# Substitutions in an antibody Fv against a DUF3618 domain-containing protein

The target was a DUF3618 domain-containing protein from Streptomycetaceae.

Target sequence, possibly a single domain (residues cited without a prefix): MVDAVGEAERQVRENALPKARDSARERVPEKEEAALLGALAGLVESIGELAGAVGGRVTNRGTARTYTGAGRRLRSEAGNLRGDEDETAARSR

Starting Fv (heavy chain H: and light chain L:, each numbered sequentially): VH: QVQLVQSGAEVKKPGASVKVSCKASGYTFTRYYINWVRQAPGQGLEWMGEISPKYDITYYDEKFQGRVTMTRDTSISTAYMELSRLRSDDTAVYYCARPRGGGDESLEYWGQGTTVTVSS VL: DIQMTQSPSFLSASVGDRVTITCRASQSISNYFAWYQQKPEKAPKRLIYKATTLQSGVPSRFSGSGSGTEFTLTISSLQPEDFATYYCQQSWDDPLTFGQGTKLEIK

The two are predicted to dock like this:
């Protein structure tokens, strides 16, 4: 688990982030823009789920609550990024 | 359209267990947590916990830790809540509920409720 | 746990009245807050989410305001069908918690 989490963090830090910062301000095509923003929202959601799962496995109750609370708020933020009100509503956008 | 349909009323003796089912339809079952909320007669709403159907991850209110088990069967889009070592003060209506999503974890869709009566 | 305290616990009002119910959180919960209506022997129905957003299909006489620790549900012109118990809920942190309820009776 720790190794897998570390690899995910490294990919964002060493690969995705430099590409996002380094380029000239070229516009992303509209089709690719939706995919990119959707992938980012998915990453935020996955981090939230991971925080909740880790929180459910730690012994310290204070630490567990910190992680599950943070996980819940990250799930909410991922939904905000997608603009989802409901699965049906999101699809109709 | 989203529906949550629960199993029927149960009458139990103290010390027994009850398992309530919640069958979901009209949406992708694995995309949303299922929450369980109960309400004793004449009382308010009490959140019991939630389950992620996708990951099979559960969070229980401390009051129920050790007595409650939440599970799901994704092949039939059904969530379950089992409460063991029943006491008379577990008499309540038990609801399953699903959040809206979209940055909102409050509960938009509710099952019809399952009355569980615990009496000697 | 985050405590949600509603006031009043009981309210009697006439058709056409403006009714206000308040809910206070024991710590800041931003806008992670909702209002529910529950009629006898029915499941709760969500009215307001994210503190101020009206649920689709809910009459416009219902409105929500507040953020942080203090939240208000207002019914601008009470109708006979608004007889119910109203609950607030926070979704900021685990466990999720509800207020104790406000029973609204129509004279």
């Amino acid at each position: 688990m720790v190794d897998a989490v570390g690899e995910a963090e490294r990919q964002v830090r060493e690969n995705a982030l430099p590409k996002a910062r380094d380029s000239a301000r070229e516009r992303v095509p509209e089709k690719e823009e939706a995919a990119l923003l959707g992938a980012l929202a998915g990453l935020v959601e996955s981090i939230g789920e991971l925080a909740g799962a880790v929180g459910g496995r730690v012994t310290n109750r204070g630490t567990a609550r910190t992680y599950t609370g943070a996980g819940r708020r990250l799930r909410s933020e991922a939904g905000n990024l997608r603009g989802d009100e409901d699965e049906t509503a999101a699809r109709s956008r | 359209q989203v529906q949550l349909v629960q199993s029927g009323a149960e009458v139990k003796k103290p010390g027994a267990s009850v398992k309530v089912s919640c069958k979901a339809s009209g949406y992708t079952f694995t995309r949303y947590y299922i929450n369980w909320v109960r309400q004793a007669p004449g009382q308010g709403l009490e959140w019991m916990g939630e389950i992620s159907p996708k990951y099979d991850i559960t969070y229980y209110d401390e009051k129920f830790q050790g007595r409650v088990t939440m599970t799901r069967d994704t092949s039939i889009s059904t969530a379950y809540m089992e409460l063991s070592r029943l006491r008379s003060d577990d008499t309540a209506v038990y609801y399953c509920a699903r959040p809206r999503g979209g940055g909102d974890e409050s509960l938009e869709y509710w099952g019809q409720g399952t009355t569980v009566t615990v009496s000697s | 746990d985050i405590q949600m305290t509603q006031s009043p616990s009981f309210l009697s009002a006439s058709v056409g009245d403006r009714v206000t119910i308040t809910c206070r959180a024991s710590q800041s919960i931003s806008n992670y807050f909702a209002w529910y209506q529950q009629k006898p022997e029915k499941a709760p129905k969500r009215l307001i989410y994210k503190a101020t957003t009206l649920q689709s299909g809910v009459p416009s006489r219902f409105s929500g305001s507040g953020s942080g620790t203090e939240f208000t549900l207002t019914i601008s012109s009470l109708q006979p069908e608004d007889f119910a118990t109203y609950y607030c809920q926070q979704s900021w942190d685990d466990p999720l918690t509800f207020g104790q309820g406000t029973k609204l009776e129509i004279k």

All structures and binding outcomes below were predicted by computation, and none was measured.

## Round 1: H:E50R + H:Y55R + H:G103E

H:E50R + H:Y55R + H:G103E ranked far worse than the starting design, which remained the baseline. H:Glu50 had formed salt bridges with target Arg72 and Arg75, H:Tyr55 had rested against Glu49, and H:Gly103 had shared a backbone hydrogen bond with Ser76. The variant could not be placed reliably, so its contacts were unknown. Repulsion between H:Arg50 and the target arginines was one plausible cause.

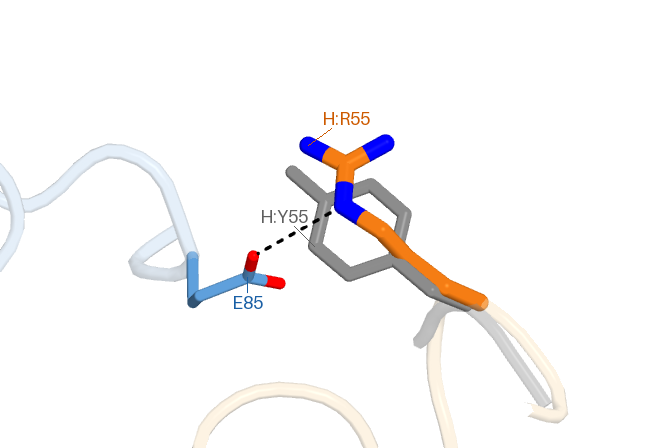
H:Y55R near target Glu85, with the old binder overlaid on the new pose, the old side chain in gray, the new one in orange and the target in blue. Here and below, any dashes link polar atoms that lie close in one sampled model; the description keeps to bonds found in a majority of the models.

## Round 2: H:Y33D + H:Y55Q + L:Y32R

Predicted affinity fell sharply with H:Y33D + H:Y55Q + L:Y32R, and the set was dropped. H:Tyr33 had hydrogen-bonded to Glu49 and lain against Arg75, while H:Tyr55 and L:Tyr32 had covered Glu49 and Arg73, respectively. No dependable binding geometry emerged. In the old arrangement, the substitutions would have removed aromatic packing and put like charges near Glu49 and Arg73.

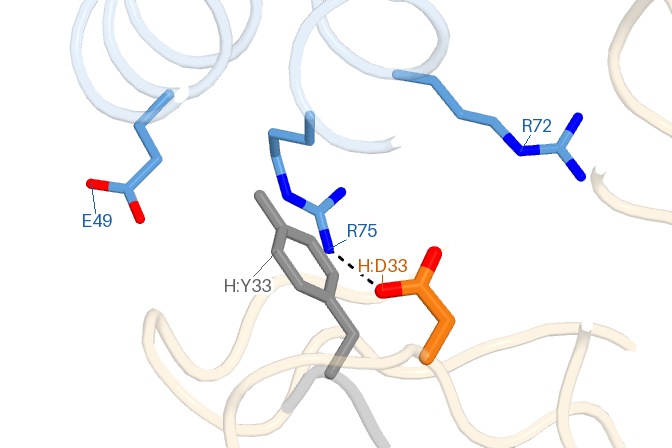
H:Y33D with target Glu49, Arg72 and Arg75.

## Round 3: H:R31L + H:Y55L + L:Y32F

H:R31L + H:Y55L + L:Y32F was predicted to be harmless but offered no gain, so the baseline stood. H:Leu31 gave up the arginine's salt bridge to Asp84 and only grazed Glu85 and Ala90, and hydrogen bonds elsewhere to Asp84, Asp86 and Glu87 disappeared. H:Leu55 still met Glu49, and L:Phe32 lay against Arg73 and Ser76. This suggested that nonpolar packing could suffice at those two positions in the starting design.

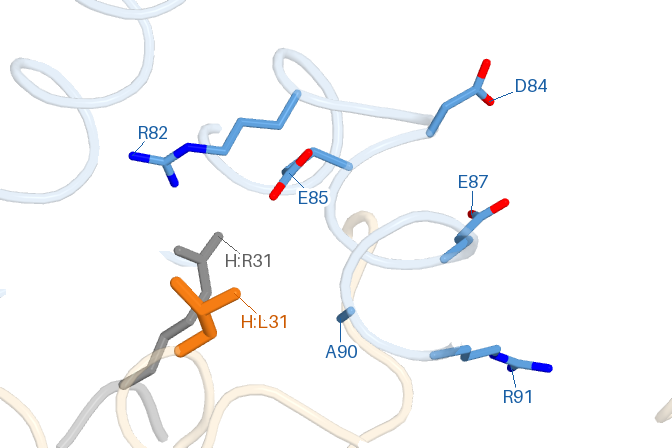
H:R31L with target Arg82, Asp84, Glu85, Glu87, Ala90 and Arg91.

## Round 4: H:D104N + H:S106K

The modelled interface improved with H:D104N + H:S106K, and this CDR-H3 pair entered the baseline. H:Asp104 had only brushed Ser76, and H:Ser106 had lacked a consistent partner. Now H:Asn104 packed against Ser76 and Gly79, and the longer H:Lys106 hydrogen-bonded to Ser76 and Asn80.

The Fv also shifted. H:Tyr59 moved from Gly52 to Arg75, H:Gly103 and H:Glu105 gained hydrogen bonds to Glu45 and Ser76, respectively, and CDR-H1 lost its links to Asp84 and Glu87. A less negative loop may have better suited a helix ending in acidic residues.

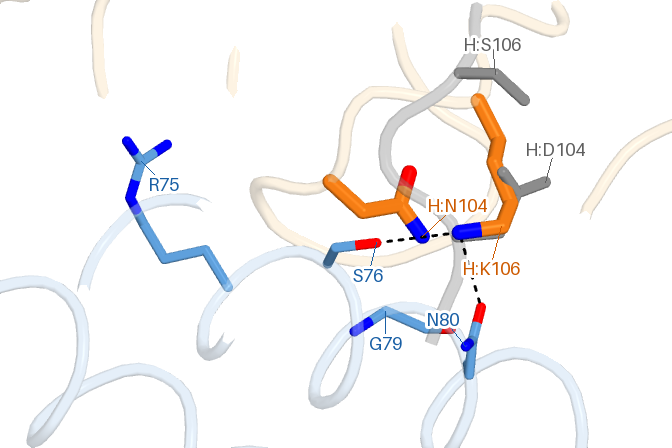
H:D104N + H:S106K with target Arg75, Ser76, Gly79 and Asn80, the old binder overlaid on the new pose.

## Round 5: H:P53L + H:R100Y + H:E105T

H:P53L + H:R100Y + H:E105T was predicted to strengthen binding and was carried forward. Direct contacts did not explain the gain. Neither H:Pro53 nor H:Leu53 engaged the target, H:R100Y traded a marginal contact with Gly83 for one with Gly79, and H:E105T removed a hydrogen bond to Ser76.

The effect may have been indirect. H:Arg31 gained a salt bridge to Asp86 and H:Tyr55 settled against Glu45, although H:Lys54 approached the like-charged Arg82, and H:Gly103 and H:Lys106 lost hydrogen bonds.

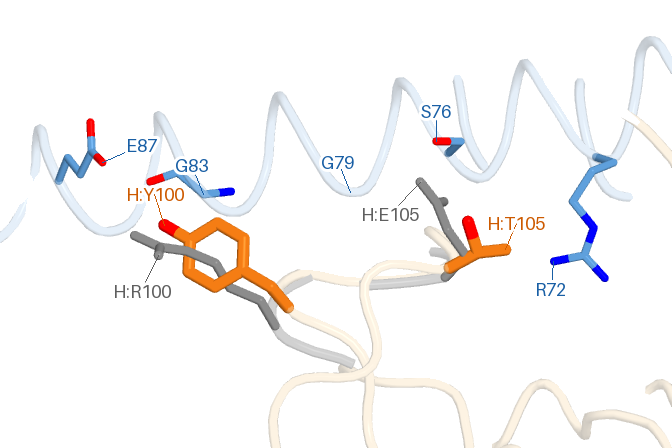
H:R100Y + H:E105T with target Arg72, Ser76, Gly79, Gly83 and Glu87.

## Round 6: H:N104D + H:K106S

The reversion H:N104D + H:K106S ranked far worse, so asparagine and lysine were retained. Contacts changed little: H:Asp104 stayed loosely near Ser76 and Asn80, and H:Ser106 lost the lysine's light contact with Asn80. The result supported the charge interpretation of round 4 without showing which position mattered more.

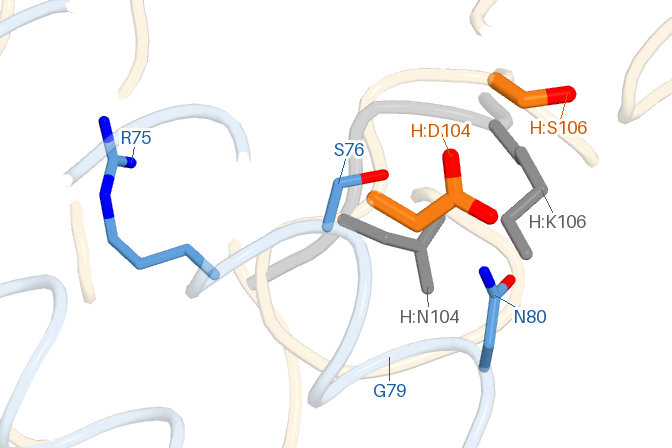
H:N104D + H:K106S with target Arg75, Ser76, Gly79 and Asn80.

## Round 7: H:L107D + L:T52S + L:W92F

Predicted affinity rose with H:L107D + L:T52S + L:W92F, which became the baseline. The first two positions made no lasting target contact before or after. In CDR-L3, L:Phe92 kept the tryptophan's packing and backbone hydrogen bond with Arg73. Elsewhere, H:Tyr33 gained a hydrogen bond to Glu45 and H:Thr105 closed against Gly79. Small loop adjustments may have produced the gain, but no single substitution could be credited.

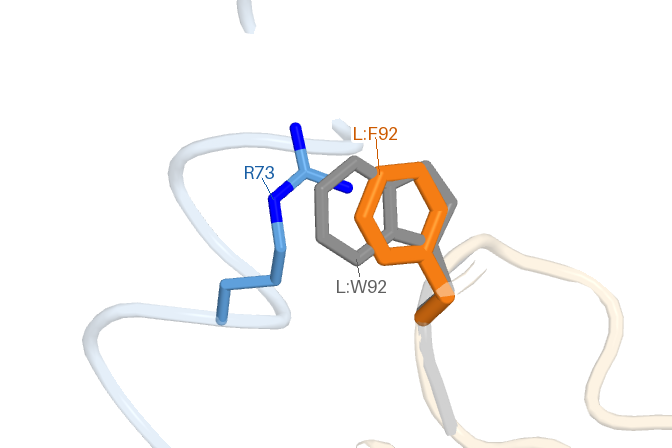
L:W92F beside target Arg73.

## Round 8: H:R31F + H:G101W + H:G103H

H:R31F + H:G101W + H:G103H was predicted to be harmful and was not kept. H:Arg31 had formed salt bridges with Glu85 and Asp86, whereas H:Phe31 found no stable partner, and neighbouring H:Tyr32 lost its hydrogen bond to Asp86. In place of glycines that had scarcely reached the target, H:Trp101 packed against Arg72 and Ser76 while H:His103 remained peripheral. The added packing apparently did not make up for the polar losses.

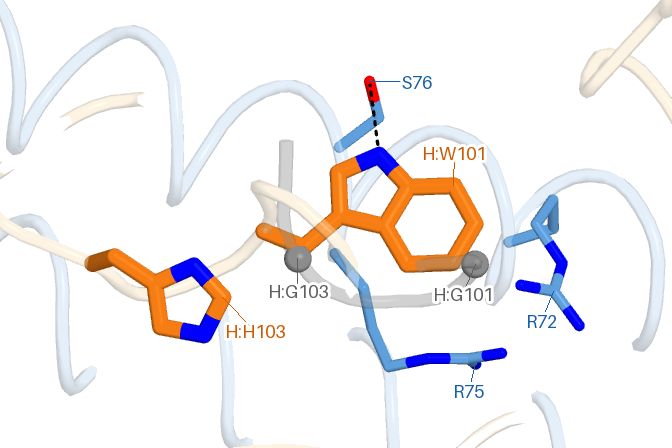
H:G101W + H:G103H with target Arg72, Arg75 and Ser76, the old binder overlaid on the new pose.

## Round 9: H:S52K + H:K54Y + L:Y32E

With H:S52K + H:K54Y + L:Y32E, the modelled interface deteriorated severely, and the baseline was unchanged. H:S52K exchanged a hydrogen bond to Glu49 for a salt bridge to Glu45, and H:K54Y removed the like charge near Arg82. However, H:Tyr55 lost its packing across Glu45, Ser46 and Glu49. L:Glu32 hydrogen-bonded to Ser76 but lacked the tyrosine's packing against Arg73 and its bond to Glu77. Lost aromatic contacts in both chains probably outweighed the better charge pairing.

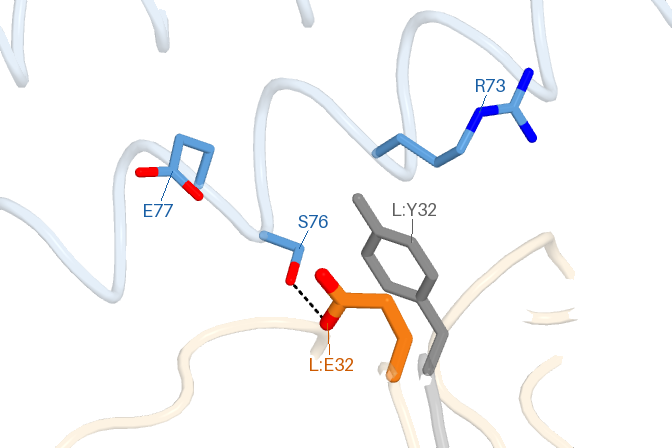
L:Y32E with target Arg73, Ser76 and Glu77.

## Round 10: H:R31M + H:N104Y + L:Y32H

H:R31M + H:N104Y + L:Y32H was predicted to weaken binding greatly and was discarded. H:Met31 lay against Arg82 but could not replace the salt bridges to Glu85 and Asp86. L:His32 held Arg73 while losing Ser76 and Glu77. H:Tyr104 met Ser76 more closely than asparagine had, seemingly too little to compensate.

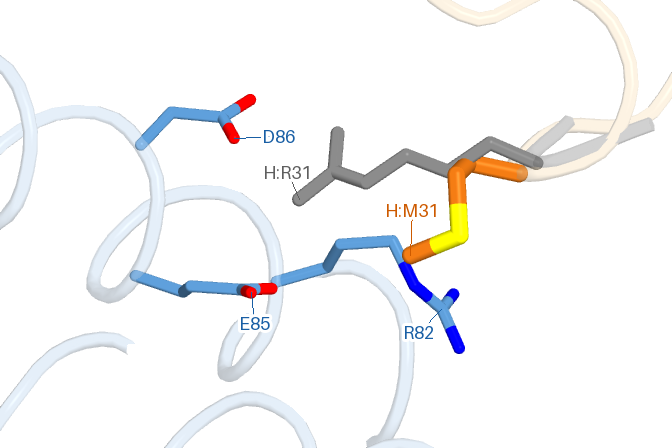
H:R31M with target Arg82, Glu85 and Asp86.

## Round 11: H:Y33I + H:Y59L

H:Y33I + H:Y59L ranked worse, leaving the baseline in place. H:Tyr33 had hydrogen-bonded to Glu45 and Glu49, H:Tyr59 had done so to Glu49 and Arg75, and both rings had flanked Arg75. H:Ile33 made no persistent contact, and H:Leu59 merely skimmed Arg72. These aliphatic side chains probably lacked the reach and hydroxyl groups suited to this charged patch.

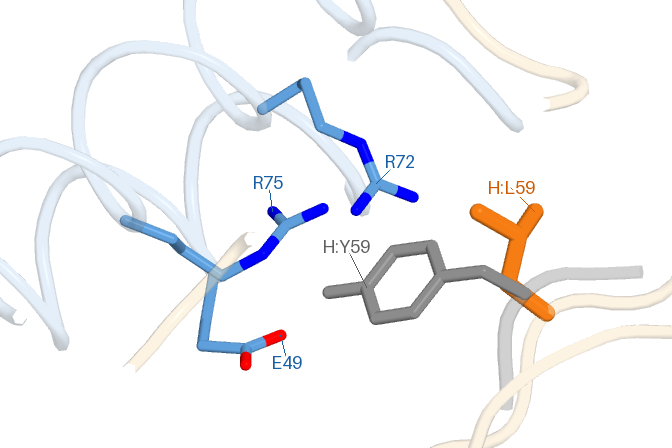
H:Y59L with target Glu49, Arg72 and Arg75.

## Round 12: H:Y33N + H:G102Q + L:F92Y

Predicted affinity fell with H:Y33N + H:G102Q + L:F92Y, which was set aside. The short H:Asn33 hardly reached Glu45, and H:Gln102 lost the glycine's backbone-to-backbone hydrogen bond with Ser76. L:Tyr92 preserved the Arg73 contacts, making the heavy-chain substitutions the likelier cause.

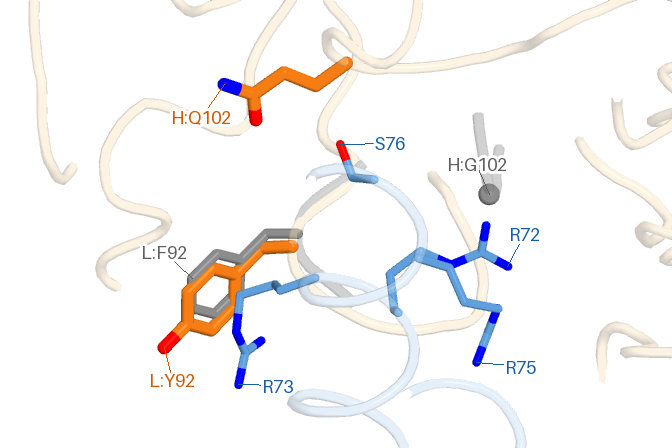
H:G102Q + L:F92Y with target Arg72, Arg73, Arg75 and Ser76.

## Round 13: H:Y33K + H:G103T + L:K50N

The modelled interface deteriorated with H:Y33K + H:G103T + L:K50N, and the baseline held. H:Lys33 formed a salt bridge with Glu45 and still lay along Arg75, but lacked the tyrosine's bond to Glu49. The other two positions remained marginal, and H:Thr105 lost its packing against Gly79. Pairing with one glutamate may have been worth less than spanning both.

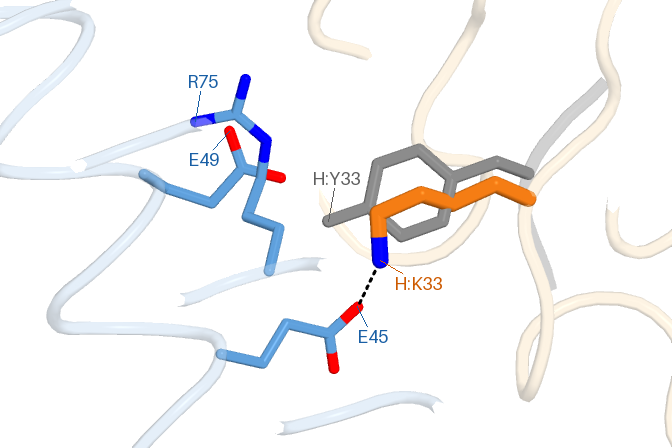
H:Y33K with target Glu45, Glu49 and Arg75.

## Round 14: H:R31W + H:Y32G + H:G101I

H:R31W + H:Y32G + H:G101I was predicted to weaken binding and was not adopted. CDR-H1 lost its polar links to Glu85 and Asp86, leaving H:Trp31 against Arg82 and H:Gly32 loosely near Glu45. H:Ile101 had no regular partner. The Fv shifted, letting H:Tyr100 engage Glu45 and Arg75 but separating H:Ser52 from Glu49 and H:Lys106 from Glu87. Release of the acidic stretch from Glu85 to Glu87 plausibly contributed.

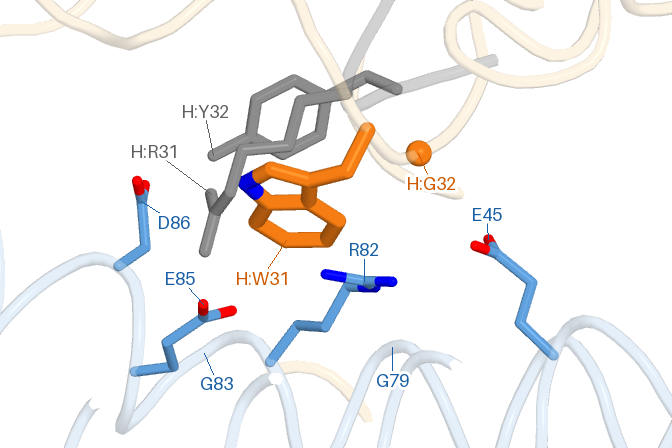
H:R31W + H:Y32G with target Glu45, Gly79, Arg82, Gly83, Glu85 and Asp86.

## Round 15: H:Y32F + L:F33L + L:D94E

H:Y32F + L:F33L + L:D94E ranked worse and was dropped. Without a hydroxyl, H:Phe32 lost the hydrogen bond to Asp86 and rested on Arg82. L:Glu94 kept the aspartate's salt bridge to Arg72 and added Arg75, while L:F33L lay away from the contacts. Packing by H:Ile57, H:Thr105 and L:Tyr32 also diminished, suggesting that even conservative substitutions could disturb the wider fit.

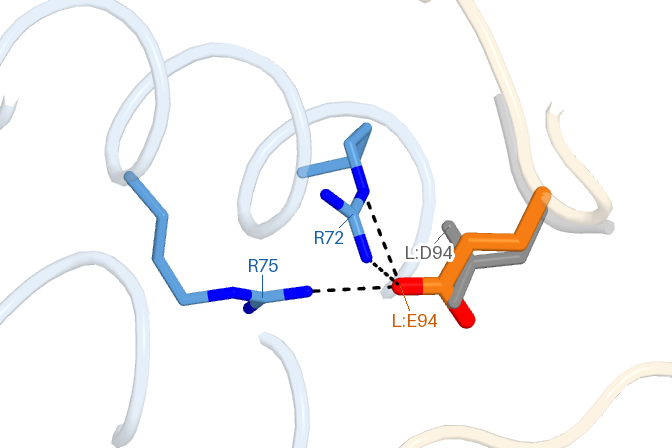
L:D94E with target Arg72 and Arg75.

## Round 16: H:G101R + L:D94I

Predicted affinity fell steeply with H:G101R + L:D94I, so neither was kept. L:Ile94 met Thr68 and gave up the salt bridge to Arg72. Unlike the glycine, H:Arg101 paired with Glu45 and Asp86, but it also pressed against the like-charged Arg82. The Fv moved, and existing CDR-H1 bonds to Glu45, Glu85 and Asp86 broke. The new salt bridges appeared to come at the expense of established contacts.

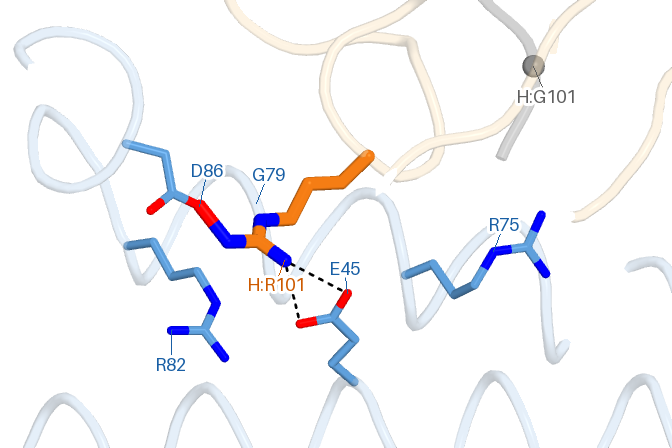
H:G101R with target Glu45, Arg75, Gly79, Arg82 and Asp86, the old binder overlaid on the new pose.

## Round 17: H:L53P + H:Y100R + L:F92W

Restoring starting residues through H:L53P + H:Y100R + L:F92W was predicted to be harmful, and the baseline stood. Local contacts gave little explanation: H:Pro53 stayed off the target, H:Arg100 only approached Gly79 and Gly83, and L:Trp92 still held Arg73. However, H:Tyr33 and H:Tyr55 lost the Glu45 contacts gained in earlier rounds, consistent with an indirect effect on loop positioning.

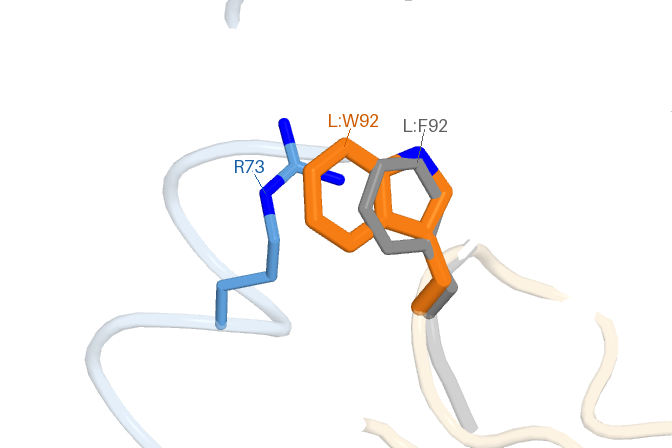
L:F92W beside target Arg73.

## Round 18: H:Y59F + L:F92M

H:Y59F + L:F92M ranked far worse and was rejected. H:Phe59 still packed against Glu49 and Arg75 but could no longer hydrogen-bond to them, whereas L:Met92 retained the Arg73 contacts. H:Tyr33 also lost its bond to Glu45. The missing hydroxyl was the most direct explanation, although a cost from the methionine could not be excluded.

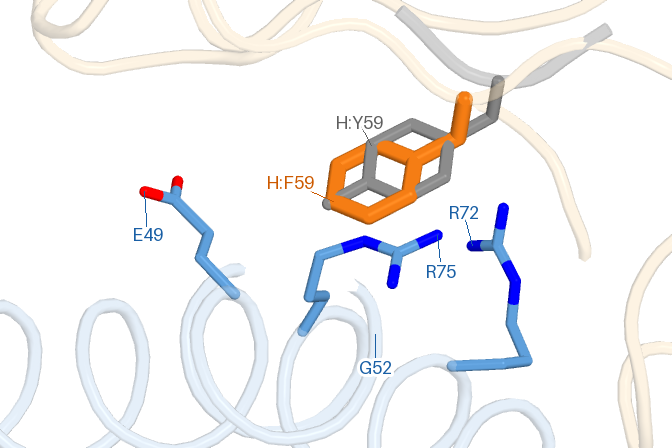
H:Y59F with target Glu49, Gly52, Arg72 and Arg75.

## Final design

The best design was the round 7 baseline, which ranked far better than the start and had a confidently modelled interface. It carried H:P53L + H:R100Y + H:D104N + H:E105T + H:S106K + H:L107D + L:T52S + L:W92F.

Final sequence: VH: QVQLVQSGAEVKKPGASVKVSCKASGYTFTRYYINWVRQAPGQGLEWMGEISLKYDITYYDEKFQGRVTMTRDTSISTAYMELSRLRSDDTAVYYCARPYGGGNTKDEYWGQGTTVTVSS VL: DIQMTQSPSFLSASVGDRVTITCRASQSISNYFAWYQQKPEKAPKRLIYKASTLQSGVPSRFSGSGSGTEFTLTISSLQPEDFATYYCQQSFDDPLTFGQGTKLEIK

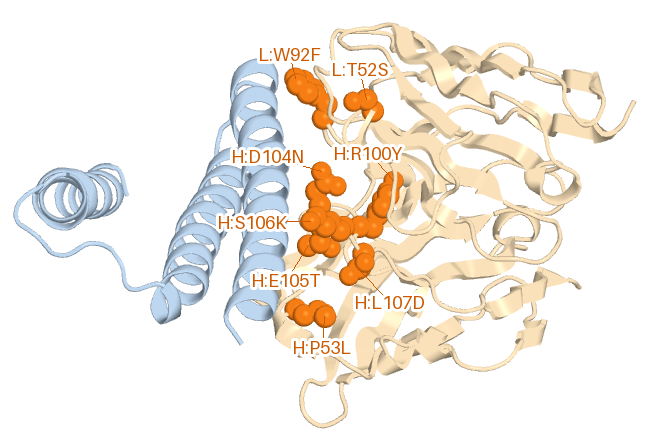
The final complex, with the target in pale blue, the binder in pale orange and side chains that differ from the start as orange spheres.

## What the predictions favored

Because substitutions were always made in groups, preferences at single positions remained inferences. The predictions favored H:Tyr33 and H:Tyr59, which combined ring packing with hydrogen bonding at target Glu45, Glu49 and Arg75, supported by H:Ser52, H:Tyr55 and H:Ile57. Acidic H:Glu50, L:Asp93 and L:Asp94 suited the basic patch of Arg65, Arg72 and Arg73, with aromatic L:Tyr32 and L:Phe92 against Arg73. The acidic stretch from Glu85 to Glu87 was best met by basic H:Arg31 and H:Lys106 and the hydroxyl of H:Tyr32.

In CDR-H3, the predictions favored keeping H:Gly101 to H:Gly103 small, with neutral H:Asn104 and H:Thr105 along the target helix. They disfavored restoring H:Asp104 with H:Ser106, adding bulk to the glycines, removing hydrogen-bonding tyrosine hydroxyls and replacing the acids facing Arg72. Variants that gained a salt bridge or packing contact while breaking the final polar network consistently ranked worse.